# A nanobody against ThiS: reading the interface change by change

A glutamate on a strand of the target, with both its backbone and its acidic side chain open to hydrogen bonding, is the most distinctive residue of this site. Nearby lie a second glutamate, an asparagine in a turn and a hydrophobic patch rich in leucine and isoleucine. The target is the thiamine biosynthesis protein ThiS from Eubacteriales, and the binder is a 126-residue nanobody (VHH).

Target sequence: MEIILNGEKETVAGDTTVSGLLAGLELNPDIVTVSLNGRMLAREAFAASSLQPGDRVDIILFMGGGL

Starting nanobody: EVQLQASGGGLVQAGGSLRLSCAASGRTLSKMSVAWFRQAPGKEREFVTAISRKSGSTSYTDSVKGRFTISRDNAKNTVYLEMNSLKPEDTAVYYCATTIFSNLDRLANPANYYYWGQGTQVTVSS

A model of the two together, with the target as the first chain:
């Protein structure tokens, strides 16, 4: 299926969760904030949040680098 | 833990060549957009070049076009910067960094990069 990741088209498996997306991108969930369709997603909800075709996912670096 | 390691810097005369390497442990570089940035003393970190994770397309800052080439060796989990026709103004610490952005216009902004390597010094004498 196709989603919009940080404003760009991204192809993911049809049963991908937000946790699965982060793992596939090799991103540590502790350094990012995730917005799903304009709503901030609590970290506890990452594993239960299934992606749908056309979903907008924004992954924002929350640490700013350096450490 | 992710570590990026930039290496291959050194002292070279103007007109010379160097190849920098960006290697990763714990991360698969072929899944990432990779960029080289450089920082001269007293200046801001500036974009040099990037290679996109999706298309493999490359982007270069104007001052290095035709002289520098970014490439990827997936078997070695390494990204290279081939630097030819070096000039004294290329003197800087060179850093590699990775991001999930894939559009070339996003790859030049250092704020879009999630992981950074330690730098390697390049010094070009006249």
């Amino acid at each position: 299926m196709e989603i919009i990741l940080n404003g760009e088209k991204e192809t993911v498996a049809g049963d991908t969760t937000v946790s699965g997306l982060l793992a596939g991108l090799e991103l540590n969930p502790d350094i990012v904030t995730v917005s799903l369709n304009g709503r901030m997603l609590a970290r506890e909800a990452f594993a239960a949040s299934s992606l749908q075709p056309g979903d907008r996912v924004d992954i924002i670096l929350f640490m700013g680098g350096g450490l | 833990e992710v570590q990026l390691q930039a290496s291959g810097g050194g002292l070279v005369q103007a007109g010379g060549s160097l190849r920098l390497s960006c290697a990763a442990s714990g991360r698969t570089l072929s899944k990432m957009s990779v960029a080289w940035f450089r920082q001269a003393p007293g200046k801001e970190r500036e974009f040099v070049t990037a290679i996109s994770r999706k298309s493999g397309s490359t982007s270069y800052t104007d001052s290095v076009k035709g002289r520098f080439t970014i490439s990827r060796d997936n078997a070695k989990n390494t990204v290279y910067l081939e630097m030819n026709s070096l000039k004294p103004e290329d003197t800087a610490v060179y850093y590699c960094a990775t991001t999930i952005f894939s559009n070339l216009d996003r790859l030049a902004n250092p704020a879009n990069y999630y992981y950074w390597g330690q730098g390697t010094q390049v010094t070009v004498s006249s």

Residues are numbered sequentially along each chain, not by an antibody scheme, and CDR1 to CDR3 are the nanobody's binding loops. All structures and binding effects here come from computation, not measurement. Each variant is made from the best design so far and compared with it.

## The acidic strand

After p.Arg27Gln, p.Ser102Lys and p.Asn103Thr, does predicted binding go down?

Result: No, it goes up, and this variant becomes the best design so far. In CDR3, Lys102 keeps serine's backbone hydrogen bond to target Glu8, and its long, positive side chain also reaches the backbone of target Lys9 and forms a salt bridge with Glu10. Binder Lys54 gives up those same partners. Thr103 hydrogen-bonds to Glu8 as asparagine did, while Gln27 in CDR1 loses arginine's hold on target Glu26. The lysine is a plausible source of the gain, but it is not tested alone.

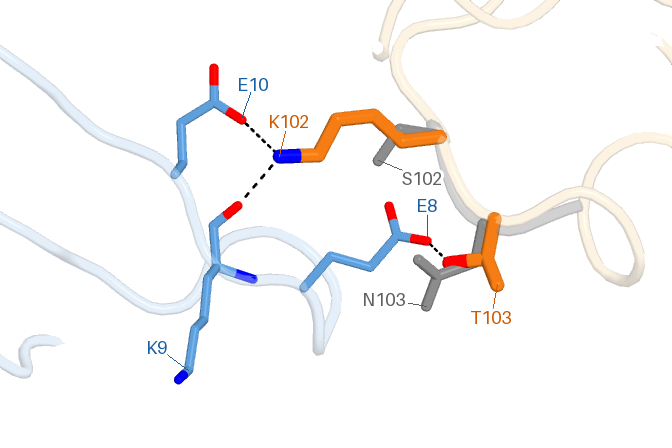
The changes p.Ser102Lys and p.Asn103Thr beside target Glu8, Lys9 and Glu10, with old side chains gray, new ones orange and target residues blue. These views use one predicted model apiece and draw its polar contacts as dashes; the description keeps to bonds found in a majority of the models.

## The flanks of CDR3

What is the impact of p.Arg106Asn and p.Tyr115Met on predicted binding strength?

Result: It decreases. Binder Arg106 hydrogen-bonds to the backbone of target Asn6, whereas the shorter asparagine bonds to Glu8. Binder Tyr115, at the end of CDR3, bonds to the backbone of target Asn28 and rests against Ile31; methionine does neither and only grazes target Met63. Either loss could matter.

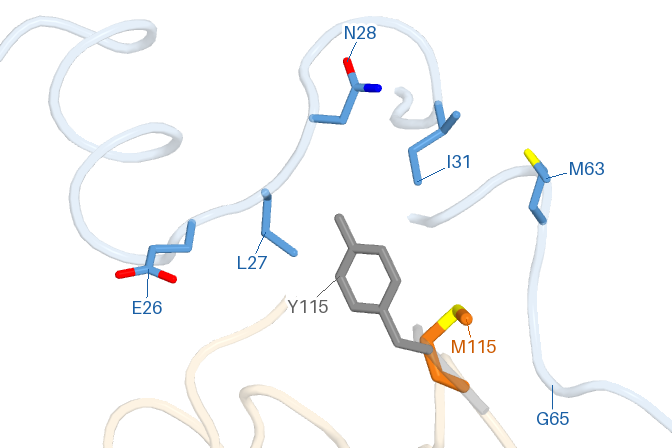
The change p.Tyr115Met, with target residues including Asn28, Ile31 and Met63.

Does p.Tyr115Val alone raise predicted binding?

Result: It doesn't; it lowers it. Valine is short and has no hydroxyl, so the contacts with target Asn28 and Ile31 give way to faint ones with Leu61 and Met63. The neighbouring binder Tyr114 also slips off target Leu27 and Val32, which suggests that Tyr115 helps to seat this stretch of the loop.

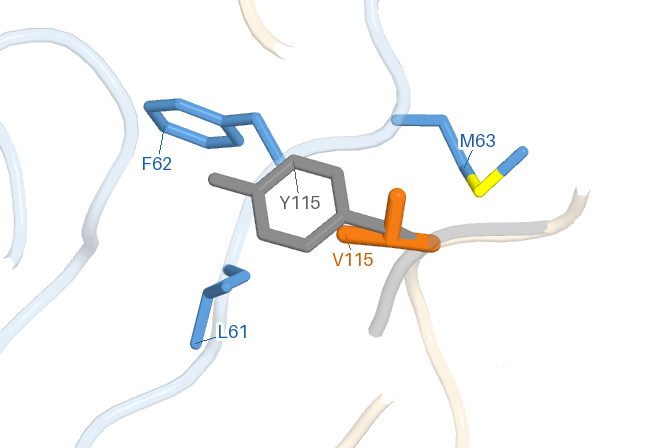
The change p.Tyr115Val near target Leu61, Phe62 and Met63, with the old binder laid onto the new pose.

What do p.Lys102Arg, p.Thr103Val and p.Tyr115Asn do to the modelled strength of the complex?

Result: They weaken it. Arg102 keeps lysine's polar contacts with the target strand but stops packing against Glu8, and Val103 trades a side-chain hydrogen bond to Glu8 for packing. Asn115 reaches neither of tyrosine's partners, and binder Tyr114 loses target Asn6 and Val32. The missing tyrosine is a likely contributor.

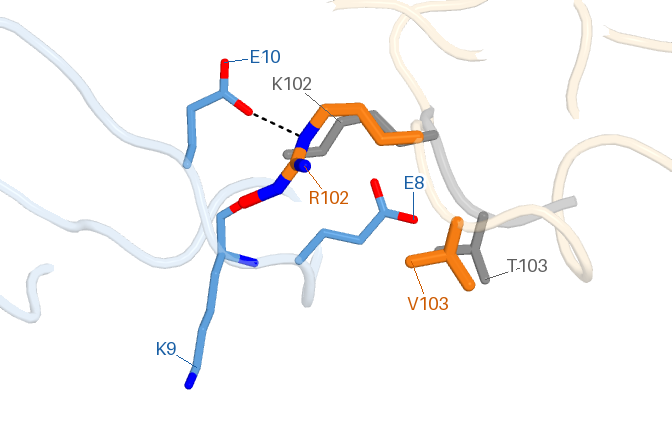
The changes p.Lys102Arg and p.Thr103Val beside target Glu8, Lys9 and Glu10.

After p.Thr103Arg and p.Tyr115Thr, does predicted binding fall?

Result: Yes, it falls. Despite its positive charge, Arg103 forms no salt bridge with target Glu8; it keeps the backbone bond and packs there in place of threonine's side-chain bond. Thr115 has a hydroxyl but apparently lacks tyrosine's reach, and makes no lasting contact with the target.

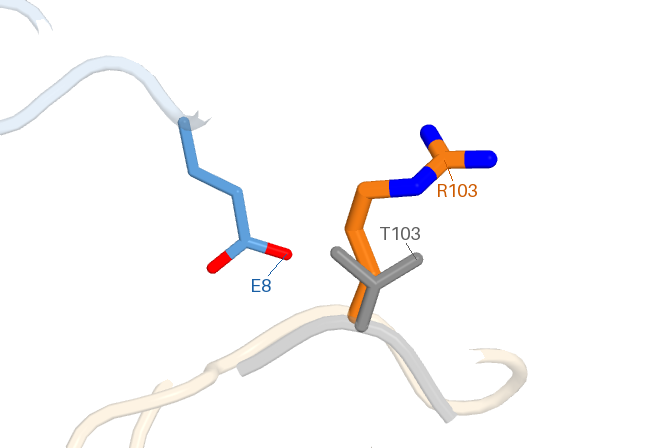
The change p.Thr103Arg beside target Glu8.

How do p.Lys102Thr, p.Arg106Tyr and p.Tyr114Phe affect predicted binding strength?

Result: It decreases sharply. Thr102 hydrogen-bonds to target Glu8 but loses the backbone bond there, along with the links to Lys9 and Glu10. Tyr106 merely brushes target Asn6. Phe114 still lies on the hydrophobic patch, without tyrosine's hydrogen bonds to target Asn6 and Ile59. Polar contacts vanish at every changed position, so the blame cannot be assigned to one.

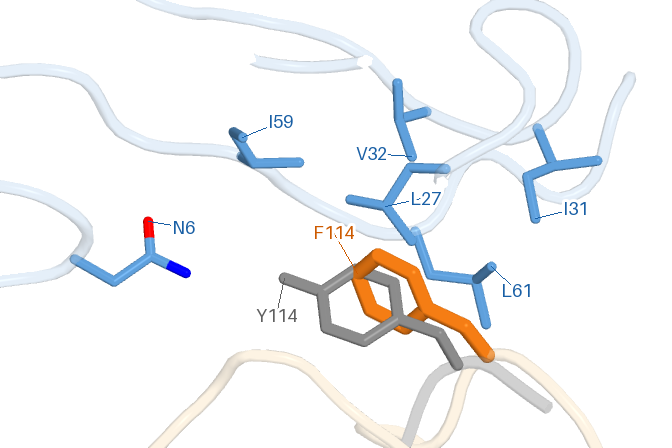
The change p.Tyr114Phe among target Asn6, Leu27, Ile31, Val32, Ile59 and Leu61.

Does p.Tyr115Arg raise predicted binding?

Result: No, it lowers it. Arginine is long and can donate hydrogen bonds, yet it leaves target Asn28 and Ile31 and only skims Glu26. Binder Tyr114 again loses target Asn6 and Val32, and binder Ile100 loses target Leu5. Length and polarity seem a poor substitute for the tyrosine ring.

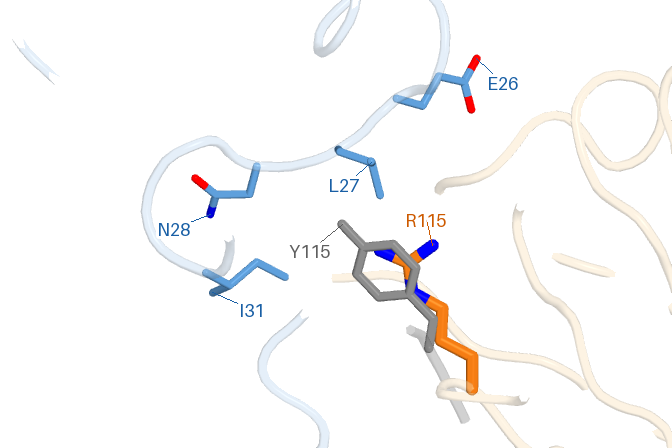
The change p.Tyr115Arg near target Glu26, Leu27, Asn28 and Ile31.

## The strand, the turn and the leucine patch

What does p.Thr103Leu do to the modelled strength of the complex?

Result: Nothing notable, so threonine stays. Leucine keeps the backbone hydrogen bond to target Glu8 and replaces the side-chain bond with packing. Every residue modelled in contact from position 103 keeps that backbone bond, which suggests that it matters more than the hydroxyl.

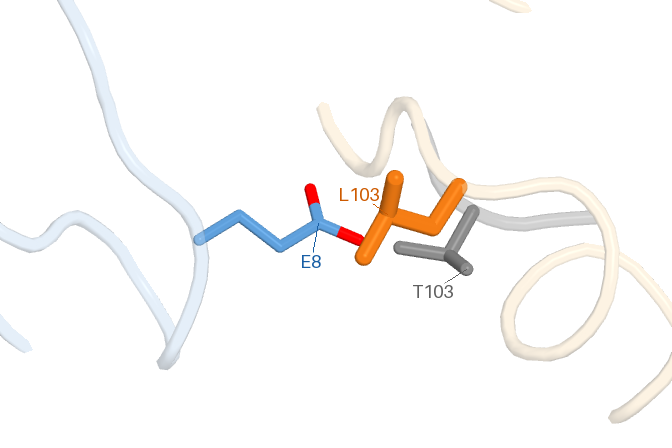
The change p.Thr103Leu beside target Glu8.

After p.Arg53Trp, p.Phe101Trp and p.Arg106Leu, does predicted binding go down?

Result: Yes, it drops steeply, and the nanobody can no longer be placed reliably on the target. Beforehand, Arg53 in CDR2 forms a salt bridge with target Glu10, while binder Phe101 and Arg106 both contact target Asn6. Removing positive charges and adding bulk beside an acidic strand is plausibly harmful, but there are no trustworthy new contacts to check.

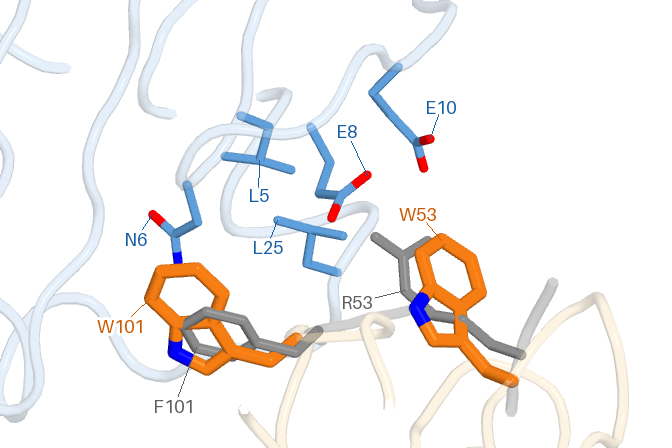
The changes p.Arg53Trp and p.Phe101Trp, with target Leu5, Asn6, Glu8, Glu10 and Leu25.

What is the impact of p.Arg53Gly and p.Ile100Met on predicted binding strength?

Result: It decreases greatly, again with no dependable pose. Glycine cannot replace the salt bridge from binder Arg53 to target Glu10. Methionine is more flexible than binder Ile100, which sits in CDR3 against target Leu5, Leu25 and Leu27. Both variants lacking Arg53 lose their pose, which points to that arginine without isolating it.

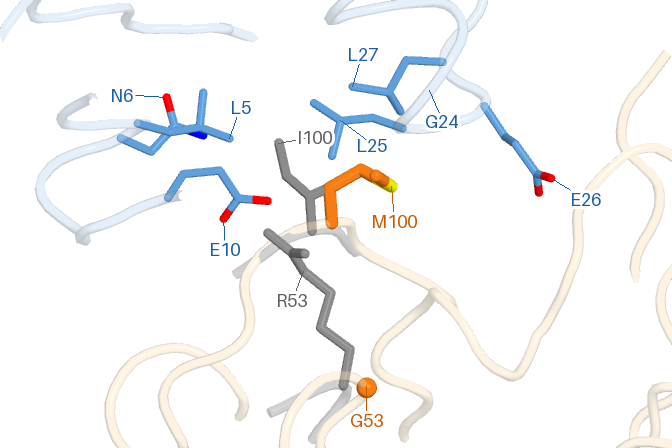
The changes p.Ile100Met and p.Arg53Gly near target Leu5, Glu10, Leu25 and Leu27, with the variant laid onto the earlier design's pose.

Does p.Arg106Ile raise predicted binding?

Result: It doesn't; it lowers it. The hydrogen bond to the backbone of target Asn6 disappears, and isoleucine finds no stable contact in return. As this is the only change, it suggests that position 106 benefits from a long hydrogen-bond donor able to reach the target's turn.

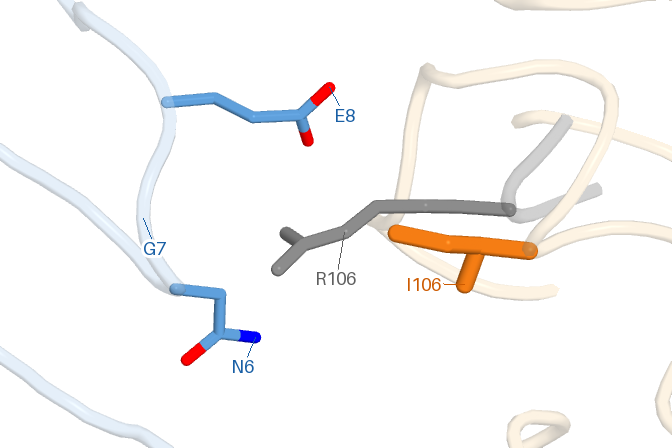
The change p.Arg106Ile beside target Asn6, Gly7 and Glu8.

What do p.Ile100Tyr, p.Thr103Asn and p.Tyr115Phe do to the modelled strength of the complex?

Result: They weaken it severely, leaving the pose uncertain. Asn103 is accommodated in the starting design, so suspicion falls on the other changes. Tyr100 may push a hydroxyl among the target leucines that isoleucine contacts, and Phe115 has no hydroxyl to offer the backbone of target Asn28. Neither idea can be confirmed without a pose.

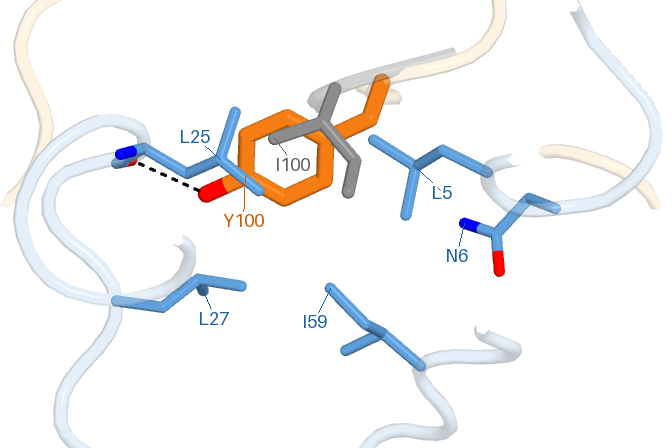
The change p.Ile100Tyr among target Leu5, Asn6, Leu25, Leu27 and Ile59.

After p.Ile100Phe, does predicted binding go down?

Result: No, it goes up, and this is now the best design so far. Phenylalanine keeps isoleucine's contacts with target Leu5, Leu25 and Leu27 and extends to Asn6 and Ile59. Binder Tyr115 gains packing against target Leu27, although binder Tyr114 loses its hydrogen bond to Asn6. The larger nonpolar ring probably fills the patch better, so ring size alone is unlikely to explain the tyrosine variant's result.

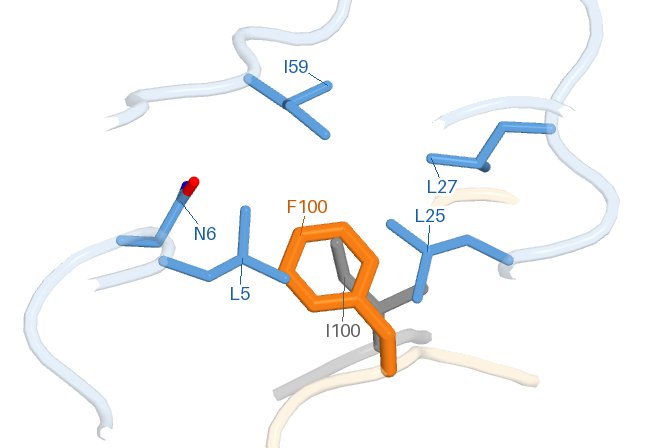
The change p.Ile100Phe among target Leu5, Asn6, Leu25, Leu27 and Ile59.

## The end of CDR3 and its neighbours

How do p.Lys102Arg and p.Tyr115Leu affect predicted binding strength?

Result: It decreases sharply. Arg102 again preserves lysine's polar contacts while giving up packing against target Glu8. Leu115 loses target Leu27, Asn28 and Ile31, and binder Tyr114 loses both target Val32 and its bond to the Ile59 backbone. The larger disturbance is around position 115, making it the likelier cause.

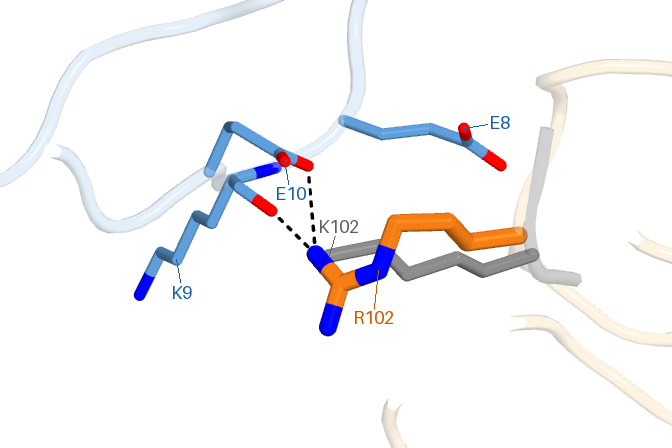
The change p.Lys102Arg beside target Glu8, Lys9 and Glu10.

Does p.Tyr115Thr on its own raise predicted binding?

Result: No, it lowers it greatly. Threonine holds none of tyrosine's contacts with target Leu27, Asn28 and Ile31, and binder Tyr114 again lets go of target Val32 and the Ile59 backbone. This change is enough by itself for a large loss, supporting the idea that Tyr115 also positions its neighbour.

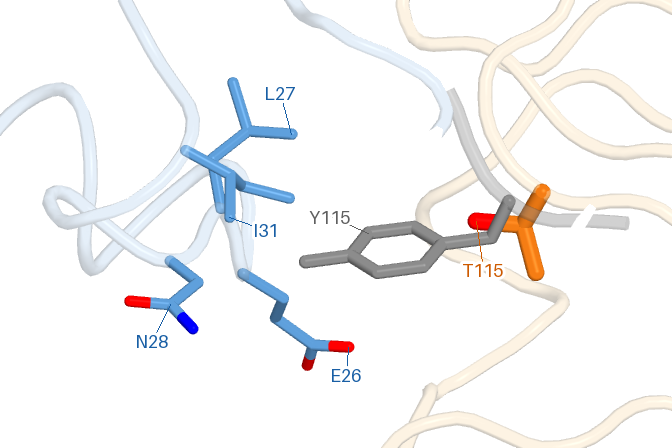
The change p.Tyr115Thr near target Glu26, Leu27, Asn28 and Ile31.

What do p.Phe101Met, p.Tyr114Val and p.Tyr115Phe do to the modelled strength of the complex?

Result: They weaken it. Met101 lies against target Asn6 much as phenylalanine does. The small Val114 keeps target Leu27 and Leu61 but no longer reaches Val32 or Ile59. Phe115 retains a ring yet only brushes target Glu26 and Leu27, hinting that the hydroxyl helps hold tyrosine in place, though the change next door may also contribute.

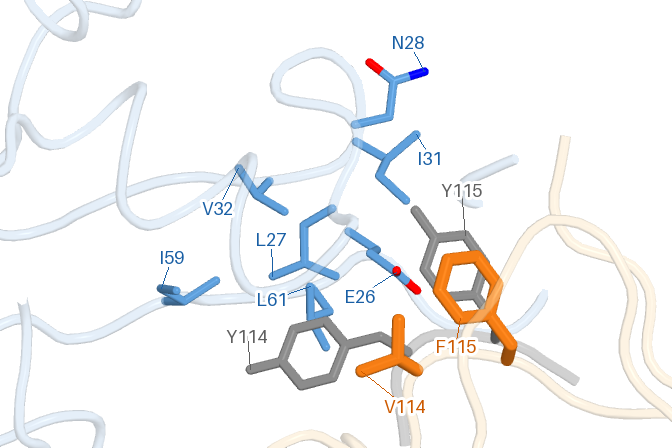
The changes p.Tyr114Val and p.Tyr115Phe, with target residues including Leu27, Asn28, Ile31, Val32, Ile59 and Leu61.

After p.Phe101Ile and p.Tyr114Phe, does predicted binding fall?

Result: No, it rises greatly, and this variant becomes the best design so far. Ile101 packs against target Glu8 as well as Asn6. Phe114 gives up the hydrogen bond to the backbone of target Ile59 but keeps Leu27, Val32, Ile59 and Leu61 and adds Ile60. A wholly nonpolar ring may settle better on that surface, though the two changes share the credit. The earlier, much poorer variant with Phe114 also lacked binder Lys102 and Arg106, and had isoleucine at position 100.

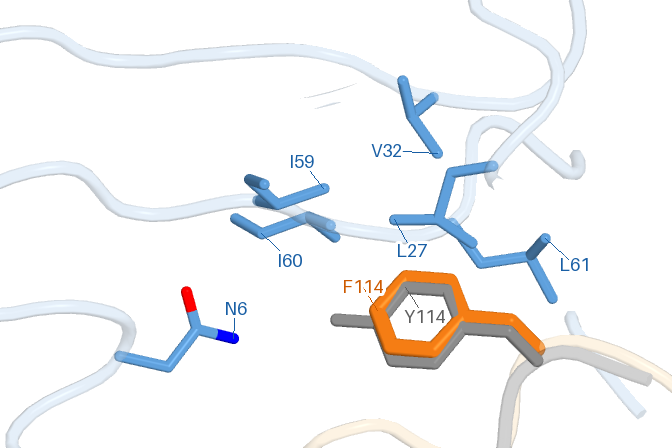
The change p.Tyr114Phe among target Asn6, Leu27, Val32, Ile59, Ile60 and Leu61.

What is the impact of p.Gln27Leu, p.Ile101Val and p.Arg106Lys on predicted binding strength?

Result: It is essentially unaffected, and the changes are not kept. The binder's new Leu27 only grazes target Glu26, as glutamine does. Val101 touches target Asn6 and Glu8 more lightly than isoleucine. Lys106 keeps the bond to the Asn6 backbone but lacks the salt bridge that arginine makes with Glu8 in this background. Binder Met32 gains packing against target Glu26, which may offset these small losses.

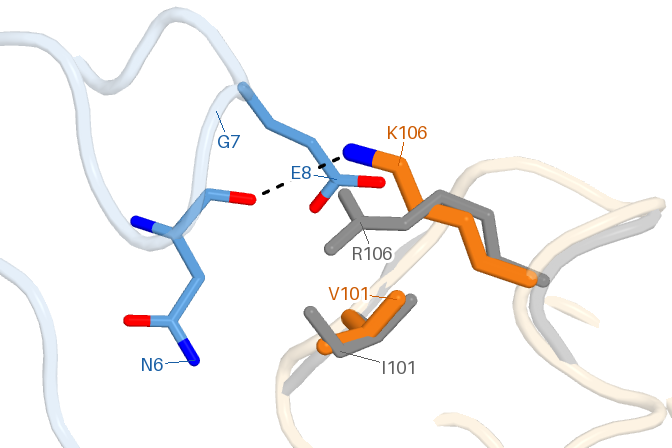
The changes p.Arg106Lys and p.Ile101Val beside target Asn6, Gly7 and Glu8.

## The whole interface

The best design overall carries p.Arg27Gln, p.Ile100Phe, p.Phe101Ile, p.Ser102Lys, p.Asn103Thr and p.Tyr114Phe. It is predicted to bind far better than the starting nanobody, with a confidently modelled interface.

Final nanobody: EVQLQASGGGLVQAGGSLRLSCAASGQTLSKMSVAWFRQAPGKEREFVTAISRKSGSTSYTDSVKGRFTISRDNAKNTVYLEMNSLKPEDTAVYYCATTFIKTLDRLANPANYFYWGQGTQVTVSS

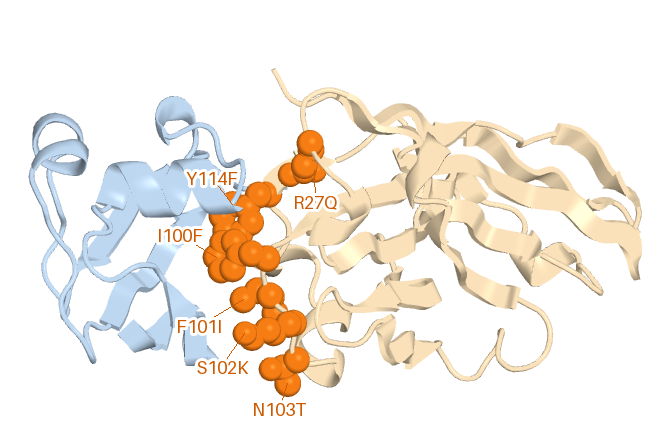
The whole final complex, with the target pale blue, the binder pale orange and the side chains that differ from the start shown as orange spheres.

## What this target wants from a binder

CDR3 carries most of the modelled interface. On the hydrophobic side, the predictions favor phenylalanine at binder position 100, against target Leu5, Leu25, Leu27 and Ile59. They also favor phenylalanine at 114, over target Val32 and Ile59 to Leu61, when it is paired with isoleucine at 101. Position 115 appears to need tyrosine, which packs against target Leu27 and Ile31 while bonding to the Asn28 backbone.

Along the acidic strand, the predictions favor backbone hydrogen bonds from binder positions 102 and 103 to target Glu8, with Lys102 and Arg53 reaching target Glu10. Position 103 accepts threonine or leucine. Position 106 suits a long, positive donor for the backbone of target Asn6, either arginine or apparently lysine. In CDR1, binder Thr28 and Lys31 hold target Glu26 but are never varied, while position 27 seems permissive.

The predictions argue most clearly against replacing Tyr115, since every variant that does so fares worse, and against a nonpolar side chain at 106. On evidence from combined changes only, they also discourage removing Arg53, shortening the side chains at 102 or 114, and placing tyrosine or methionine at 100.